User: The target is an archaeal cyclophilin TM1367-like domain-containing protein.

Target sequence: MEIRGKAKITCDLKRHLSPRTVGTIMRSLPLEGHAHLLGKSILYFETSVDSGIERSRTEFKKGDVAFLPSTGSICFFLNDTVFAKTMTPIGKLDGDVESLKDAKSGDVLCVYEDTA

Starting nanobody, numbered sequentially: EVQLVESGGGLVQAGGSLRLFCAASGFISSILMIAWLRQAPGKRREWVAYINSDDIINYADSVRDRFTISRDNAKNTVSLQMNSLKPEDTAIYFCAAVEEFGIVLNGDDNVGVHWGQGTQVTVSS

Predicted complex (target, then binder):
């Protein structure tokens, strides 16, 4: 995952968390969209990915990555958070999560496969 | 406008029980979660228990197995049964109504949350 012109961090998508949703997201890469912030806790962008509810939960920890089916959003957790709606867990960030706290609304977020 | 009224607080001896009630009124169509939080003197506010519209329930580890959250949809109330109370449970307890895209966390950065006035719970040793 990259904030264009600002930061780059590894996003480890974990198929065993939500096999259907993670599979669908991986087949849809690369993805990009405009950054949105929910308080100081969730950085997200909307996608056109369509996947139903899968293994959803309300609690996430700093560095978690989740999918919100209602908006097709990929969400990056900057803090330990209880969210009112359920989200599908899809992975974890690997690296300096604090570097993402400088993101501004309207920045471009990109998620792409890290190929060798 | 969402309005929340807490009741049931008071003074109780250690090992005792209290039942807190949260009555919600007003415009509540966007509320997906009711949570209980508490703030002890000199500490940050922490979440204690929550119940969402899908009946997903969870508790903070410090109260697990002692506290039980429940909802009465007919009366638009949520209650917190607190058993085996300890002096460490002494705090102001807040009911919180959480909007569809709201978040609850420990400390001040909660989003999309409507707060009640709080009710004092004091547990004497």
């Amino acid at each position: 995952m990259e904030i264009r012109g600002k930061a780059k961090i590894t996003c480890d998508l974990k198929r065993h968390l939500s096999p259907r949703t993670v599979g669908t997201i991986m087949r849809s890469l690369p993805l990009e969209g405009h950054a949105h912030l929910l308080g100081k806790s969730i950085l997200y962008f909307e996608t056109s990915v369509d996947s139903g509810i899968e293994r959803s939960r309300t609690e996430f920890k700093k560095g978690d990555v989740a999918f919100l089916p209602s908006t097709g959003s990929i969400c990056f957790f900057l803090n330990d958070t209880v969210f009112a709606k359920t989200m599908t867990p899809i992975g974890k960030l690997d690296g300096d999560v604090e570097s993402l706290k400088d993101a501004k609304s309207g920045d471009v977020l990109c998620v792409y496969e890290d190929t060798a | 406008e969402v309005q929340l009224v807490e009741s049931g607080g008071g003074l109780v001896q250690a090992g005792g029980s209290l039942r807190l009630f949260c009555a919600a009124s007003g415009f509540i169509s966007s509320i997906l979660m009711i949570a209980w939080l508490r703030q002890a003197p000199g500490k940050r506010r922490e979440w204690v228990a929550y119940i969402n519209s899908d009946d997903i329930i969870n508790y903070a580890d410090s109260v697990r197995d002692r506290f039980t959250i429940s909802r009465d949809n007919a009366k638009n109330t949520v209650s917190l049964q607190m058993n085996s109370l300890k002096p460490e449970d002494t705090a102001i307890y807040f009911c919180a109504a959480v909007e569809e895209f709201g978040i609850v966390l420990n400390g001040d950065d909660n989003v999309g949350v409507h707060w009640g006035q709080g009710t004092q719970v004091t547990v004497s040793s």

All structures and binding outcomes here are computed predictions, not measurements. What happens when the nanobody's CDR2 takes Ile56 to Met and Asn58 to Asp?

Expert: The variant ranks worse than the starting design, which remains the baseline. Binder Asn58 hydrogen-bonds to target Glu59, while Ile56 only grazes target Thr58 and Thr86. Aspartate would put a negative charge beside that glutamate, a plausible penalty, but the variant has no reliable pose and neither substitution is tested alone.

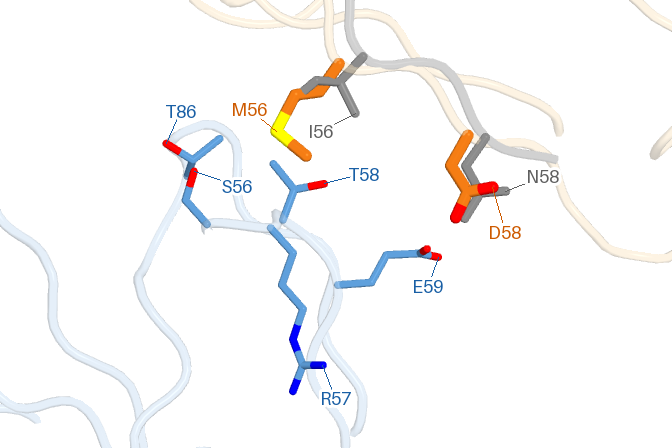
Ile56 to Met and Asn58 to Asp near target Thr58, Glu59 and Thr86, with old side chains gray, new ones orange and target residues blue. Each close-up shows one of several predicted models, with close polar atoms joined by dashes; the text counts only contacts that most of the models share.

User: What about Phe101 to Leu, in CDR3?

Expert: This substitution is predicted to impair binding. In the baseline, the binder's ring rests against target Phe83 and Lys85. Leucine cannot be placed with confidence, but since it is also hydrophobic, the result suggests that the ring's size or flat face matters.

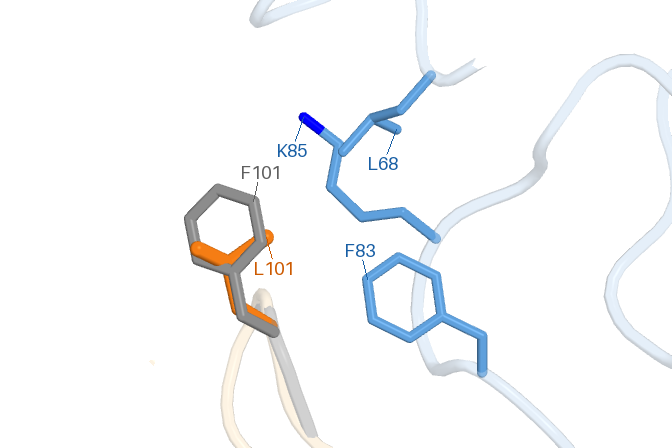
Phe101 to Leu beside target Leu68, Phe83 and Lys85.

User: And Ile56 to Ser together with Phe101 to Glu?

Expert: The pair ranks worse, and its binding geometry is uncertain. Glutamate could in principle pair with target Lys85, but it is a poor replacement for a ring against target Phe83. Serine also shortens a side chain that lightly brushes target Thr58 and Thr86, so either substitution may contribute.

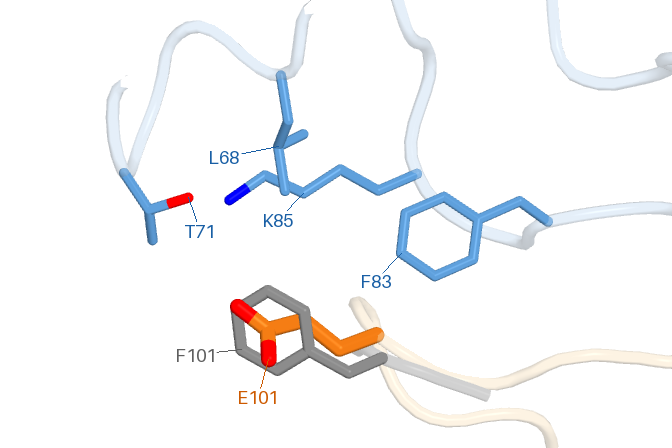
Phe101 to Glu with target Leu68, Thr71, Phe83 and Lys85.

User: How does Gly102 to Tyr, in CDR3, fare?

Expert: It ranks far worse. Binder Gly102 makes a main-chain hydrogen bond with the backbone of target Ala84, bringing the two chains close together. No dependable pose emerges with tyrosine. A bulky ring may not fit there, or the loop may need a backbone shape that glycine adopts most easily.

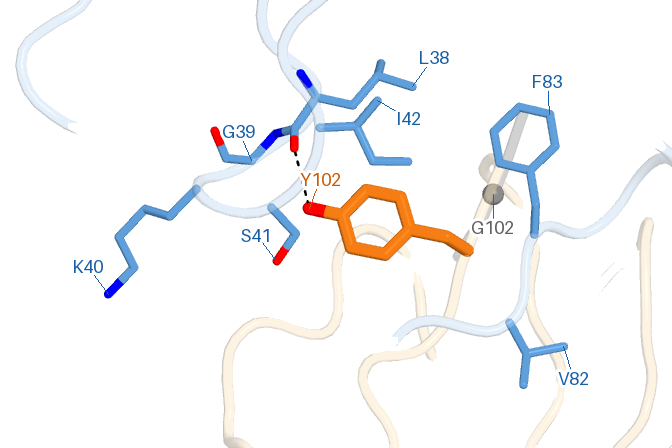
Gly102 to Tyr among target Leu38, Ile42, Val82 and Phe83.

User: What does Leu32 to Phe do in CDR1?

Expert: It is predicted to improve binding, and Phe32 joins the baseline. Leucine lies against target Lys85, whereas phenylalanine only skims target Ala84 and Lys85. Elsewhere, binder Ile56 gains packing against target Thr58, and binder Phe101 loses its contact with Lys85. The larger ring may shift how the loops settle, but these contacts do not clearly explain the gain.

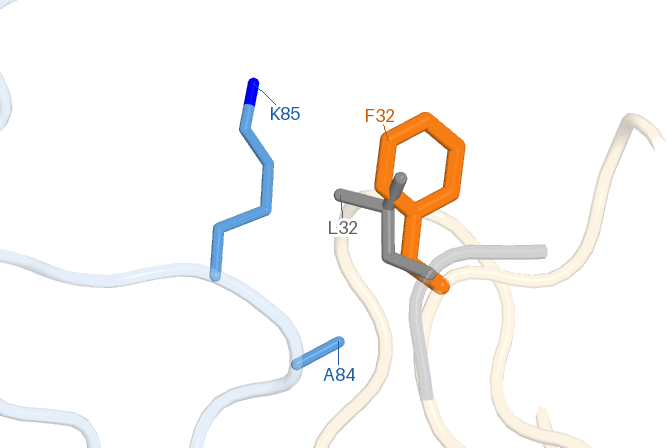
Leu32 to Phe next to target Ala84 and Lys85.

User: On that baseline, what follows from Gly102 to Ala with Ile103 to Leu?

Expert: This variant ranks far worse. In the baseline, Gly102 bonds to the backbone of target Ala84, and its CDR3 neighbour Ile103 nestles against target Leu38 and Phe83. Adding a methyl group and moving a branch point are small changes, yet the complex is no longer confidently modelled. That suggests a tight shape requirement, without showing which position imposes it.

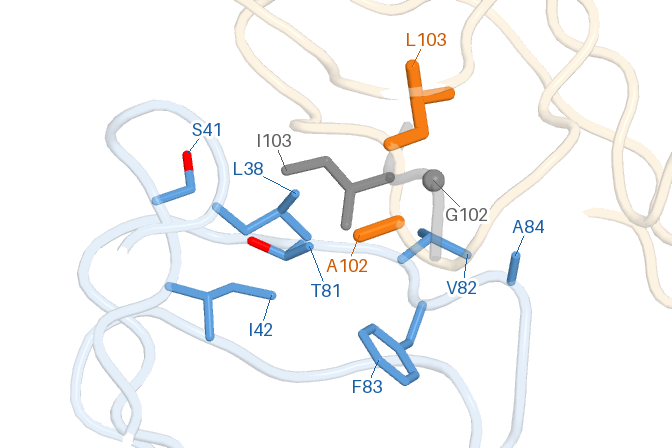
Gly102 to Ala and Ile103 to Leu near target Leu38, Phe83 and Ala84.

User: What about Gly102 to Leu alone?

Expert: It is predicted to impair binding greatly. No trustworthy pose shows whether the hydrogen bond to target Ala84 survives. Since leucine shares tyrosine's fate, the difficulty seems to extend beyond aromatic rings.

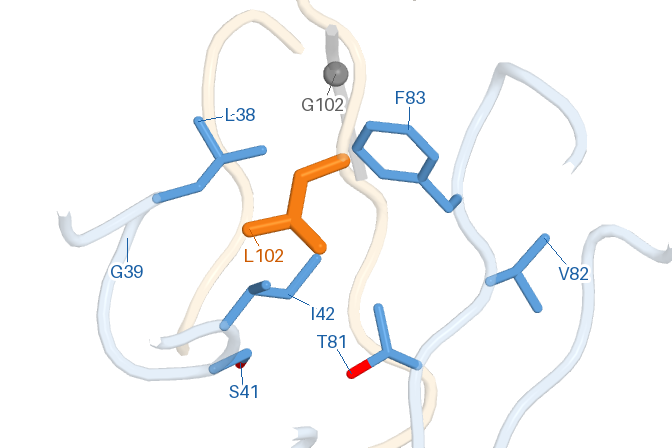
Gly102 to Leu with target Leu38, Ile42, Val82 and Phe83.

User: How does Met33 to Tyr, in CDR1, compare?

Expert: It ranks far below the baseline. Binder Met33 lies over target Val82 and Ala84, a small nonpolar patch to which a flexible chain can mould itself. Tyrosine's placement is unresolved, but its rigid, wider ring may be unable to follow that surface.

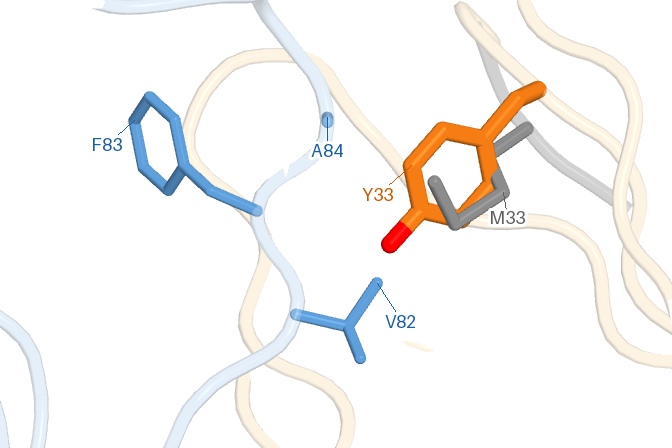
Met33 to Tyr beside target Val82, Phe83 and Ala84.

User: And Phe101 to Gly?

Expert: Predicted binding is much impaired. In this baseline, binder Phe101 leans on target Phe83. Glycine removes that side chain entirely and, next to Gly102, probably makes the loop floppier. Both explanations are inferences, as the variant has no well-defined pose.

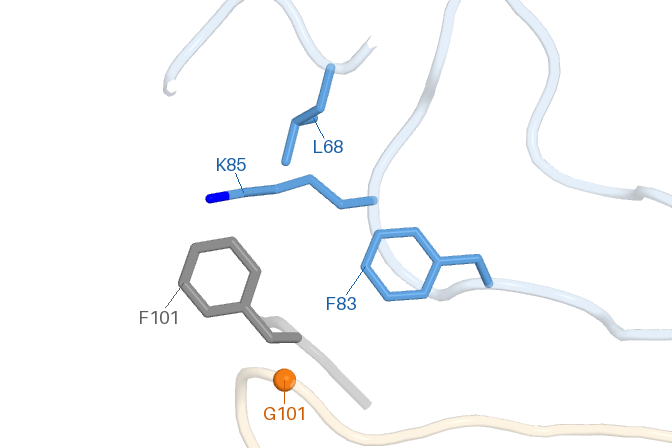
Phe101 to Gly near target Leu68, Phe83 and Lys85.

User: What is the outcome of Gly102 to Asn?

Expert: The variant ranks far worse and cannot be positioned reliably. Asparagine can adopt some of glycine's unusual backbone angles and offers hydrogen bonds of its own. Neither property appears sufficient where the binder meets the backbone of target Ala84, which is consistent with a shortage of room.

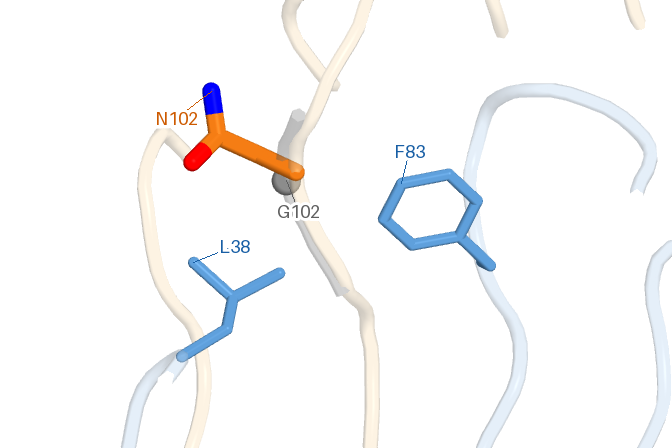
Gly102 to Asn with target Leu38 and Phe83.

User: What about Gly102 to Arg plus Ile103 to Phe?

Expert: Together they are predicted to impair binding severely. They add bulk both at the backbone link to target Ala84 and where isoleucine fits against target Leu38 and Phe83. The new contacts are uncertain. Given the other Gly102 variants, arginine alone could account for the drop, so this says little about Phe103.

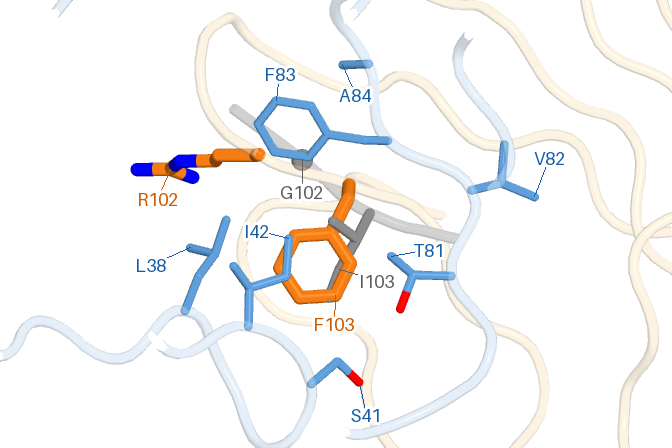
Gly102 to Arg and Ile103 to Phe among target Leu38, Ile42, Phe83 and Ala84.

User: How does Met33 to Asp rank?

Expert: Far worse, with no convincing bound arrangement. Aspartate is short and charged, so it probably loses methionine's contact with target Val82 and Ala84. Burying a carboxylate against those nonpolar side chains would also strip away its water without supplying a partner.

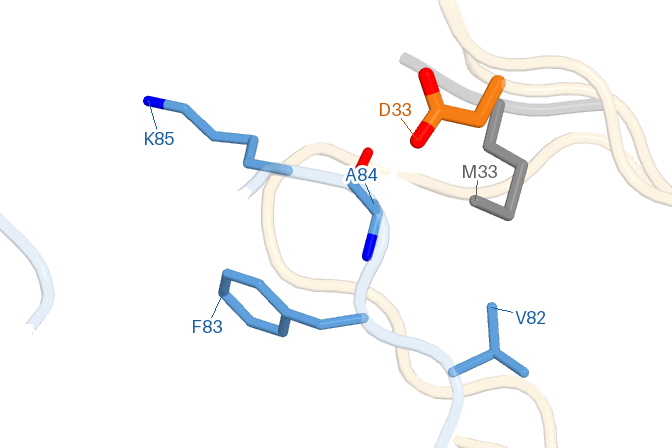
Met33 to Asp, laid onto the earlier design's pose, near target Val82, Phe83, Ala84 and Lys85.

User: What happens with Ile56 to Val in CDR2 and Val111 to Leu in CDR3?

Expert: The combination ranks worse. Ile56 sits against target Thr58, whereas the shorter valine hardly reaches Thr58 or Thr86. Position 111 contacts target Leu38 with either side chain. Binder Asn52 gains a hydrogen bond to the backbone of target Ala84, and binder Ile103 trades target Phe83 for Ser41 and Ile42. The lost packing may outweigh the new contacts, though the two substitutions cannot be separated.

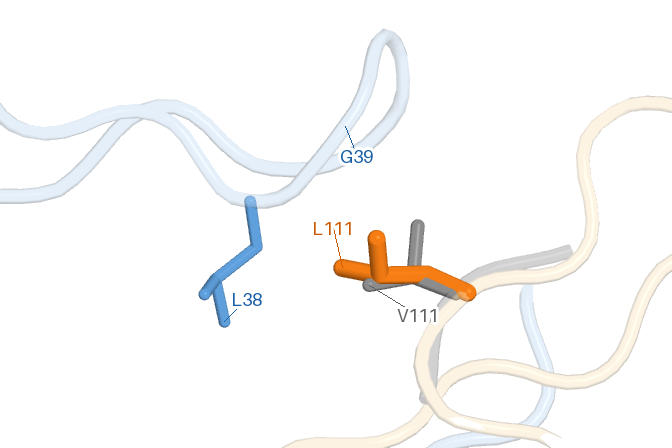
Val111 to Leu beside target Leu38 and Gly39.

User: And Leu105 to Val with Asp109 to Asn, both in CDR3?

Expert: This variant ranks better and becomes the baseline. Leu105 makes only glancing contact with target Ser41 and Asp80, while valine settles against target Thr81. Asp109 forms a salt bridge with target Lys40, which the neutral asparagine replaces with simple packing. The compact valine may fit well enough to offset the lost charge pair, but this comparison alone cannot assign credit.

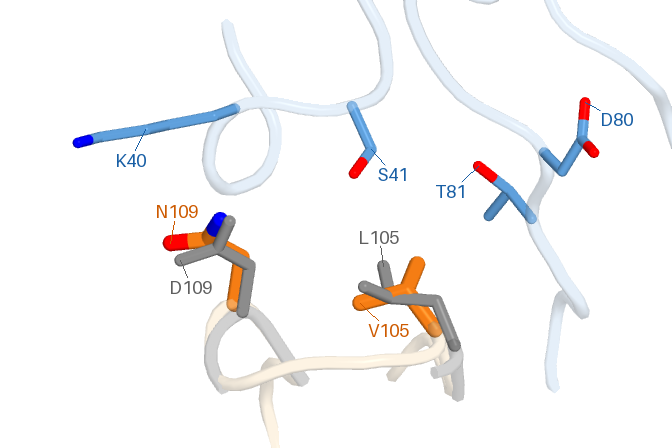
Leu105 to Val and Asp109 to Asn with target Lys40, Ser41, Asp80 and Thr81.

User: From there, what do Met33 to Val and Ile103 to Phe do?

Expert: They are predicted to impair binding sharply. Baseline Met33 covers target Val82 and Ala84, and Ile103 now touches target Leu38, Thr81 and Phe83. Valine may be too short for the first patch and phenylalanine too large for the second. Without a reliable pose or separate variants, either could be responsible.

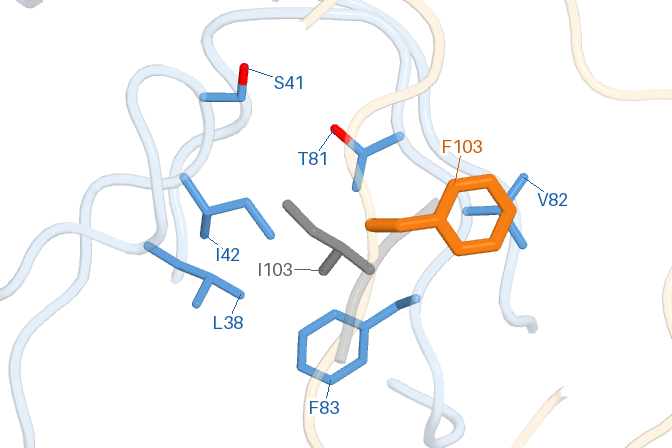
Ile103 to Phe among target Leu38, Ile42, Thr81 and Phe83.

User: What about Gly102 to Met?

Expert: It ranks far worse, and its contacts cannot be read with confidence. Even a flexible, unbranched side chain seems incompatible with the close approach that glycine makes to the backbone of target Ala84.

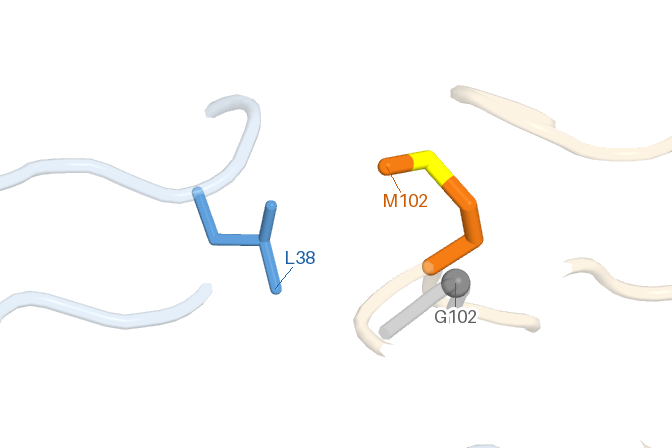
Gly102 to Met next to target Leu38.

User: How does Asn109 to Asp fare?

Expert: Restoring aspartate is predicted to improve binding, and it is carried forward. Asparagine simply rests against target Lys40. Aspartate contacts target Gly39 and Lys40, and hydrogen-bonds to the backbone of Lys40 and Ser41 as well as the Ser41 side chain. A carboxylate is a good acceptor for backbone amides and hydroxyls, which likely explains the gain, since the earlier salt bridge does not reappear. This variant also differs from the earlier Phe32 baseline only by Leu105 to Val, which supports valine as helpful by itself.

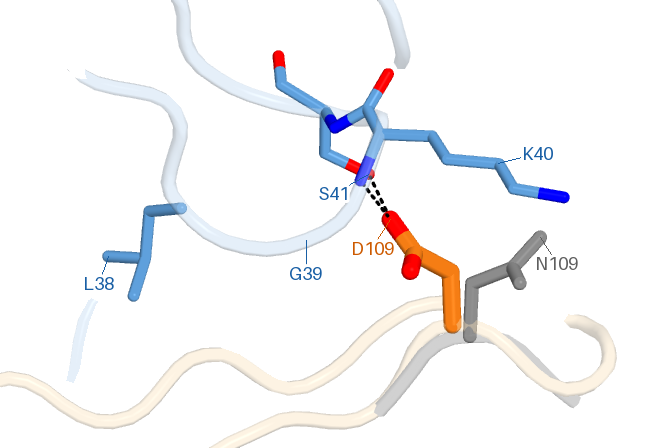
Asn109 to Asp with target Leu38, Gly39, Lys40 and Ser41.

User: Which design ranks best overall?

Expert: The one carrying Leu32 to Phe and Leu105 to Val, with Asp109 as in the starting sequence. It ranks far better than the start, and its interface is confidently predicted.

Its sequence: EVQLVESGGGLVQAGGSLRLFCAASGFISSIFMIAWLRQAPGKRREWVAYINSDDIINYADSVRDRFTISRDNAKNTVSLQMNSLKPEDTAIYFCAAVEEFGIVVNGDDNVGVHWGQGTQVTVSS

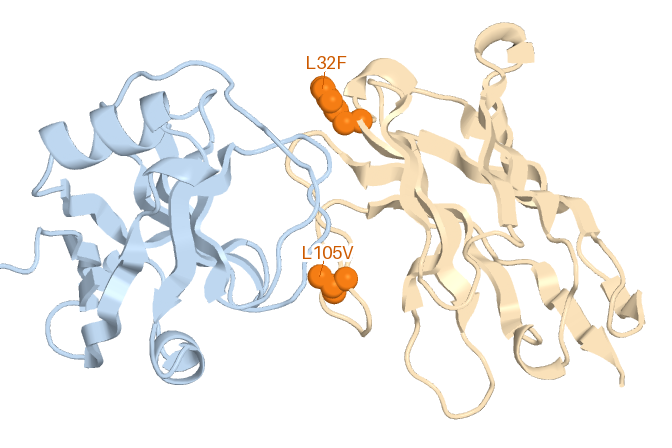
The whole final complex, with the target pale blue, the binder pale orange, and Leu32 to Phe and Leu105 to Val as orange spheres.

User: What does this target want from a binder?

Expert: The predictions favor a CDR3 that pairs with the target's backbone, binder Gly102 with Ala84 and binder Val104 with Val82. Position 102 is best left as glycine, since every variant replacing it ranks far worse.

Around that pairing, they favor closely fitted hydrophobic side chains: an aromatic Phe101 against target Leu68 and Phe83, a flexible Met33 over target Val82 and Ala84, and a compact Val105 on target Thr81. Binder Ile103 meets target Leu38, Thr81 and Phe83, with Val111 also on Leu38, though neither position is varied alone. Phenylalanine is preferred to leucine at binder position 32, and lies against target Lys85 in the final model.

The favored polar partners are Asp109 for the target's Gly39 to Ser41 loop, and Tyr50 and Asn58 for target Glu59. Binder Glu100 forms a salt bridge with target Lys85, and framework Trp47 contacts target Glu59 and Val82. Of these, only position 109 is tested on its own.

The predictions argue against any side chain at 102, losing the ring at 101, a bulky ring or an acid at 33, and a neutral amide at 109. More tentatively, they discourage reshaping Ile56 or Ile103, or placing a negative charge opposite target Glu59.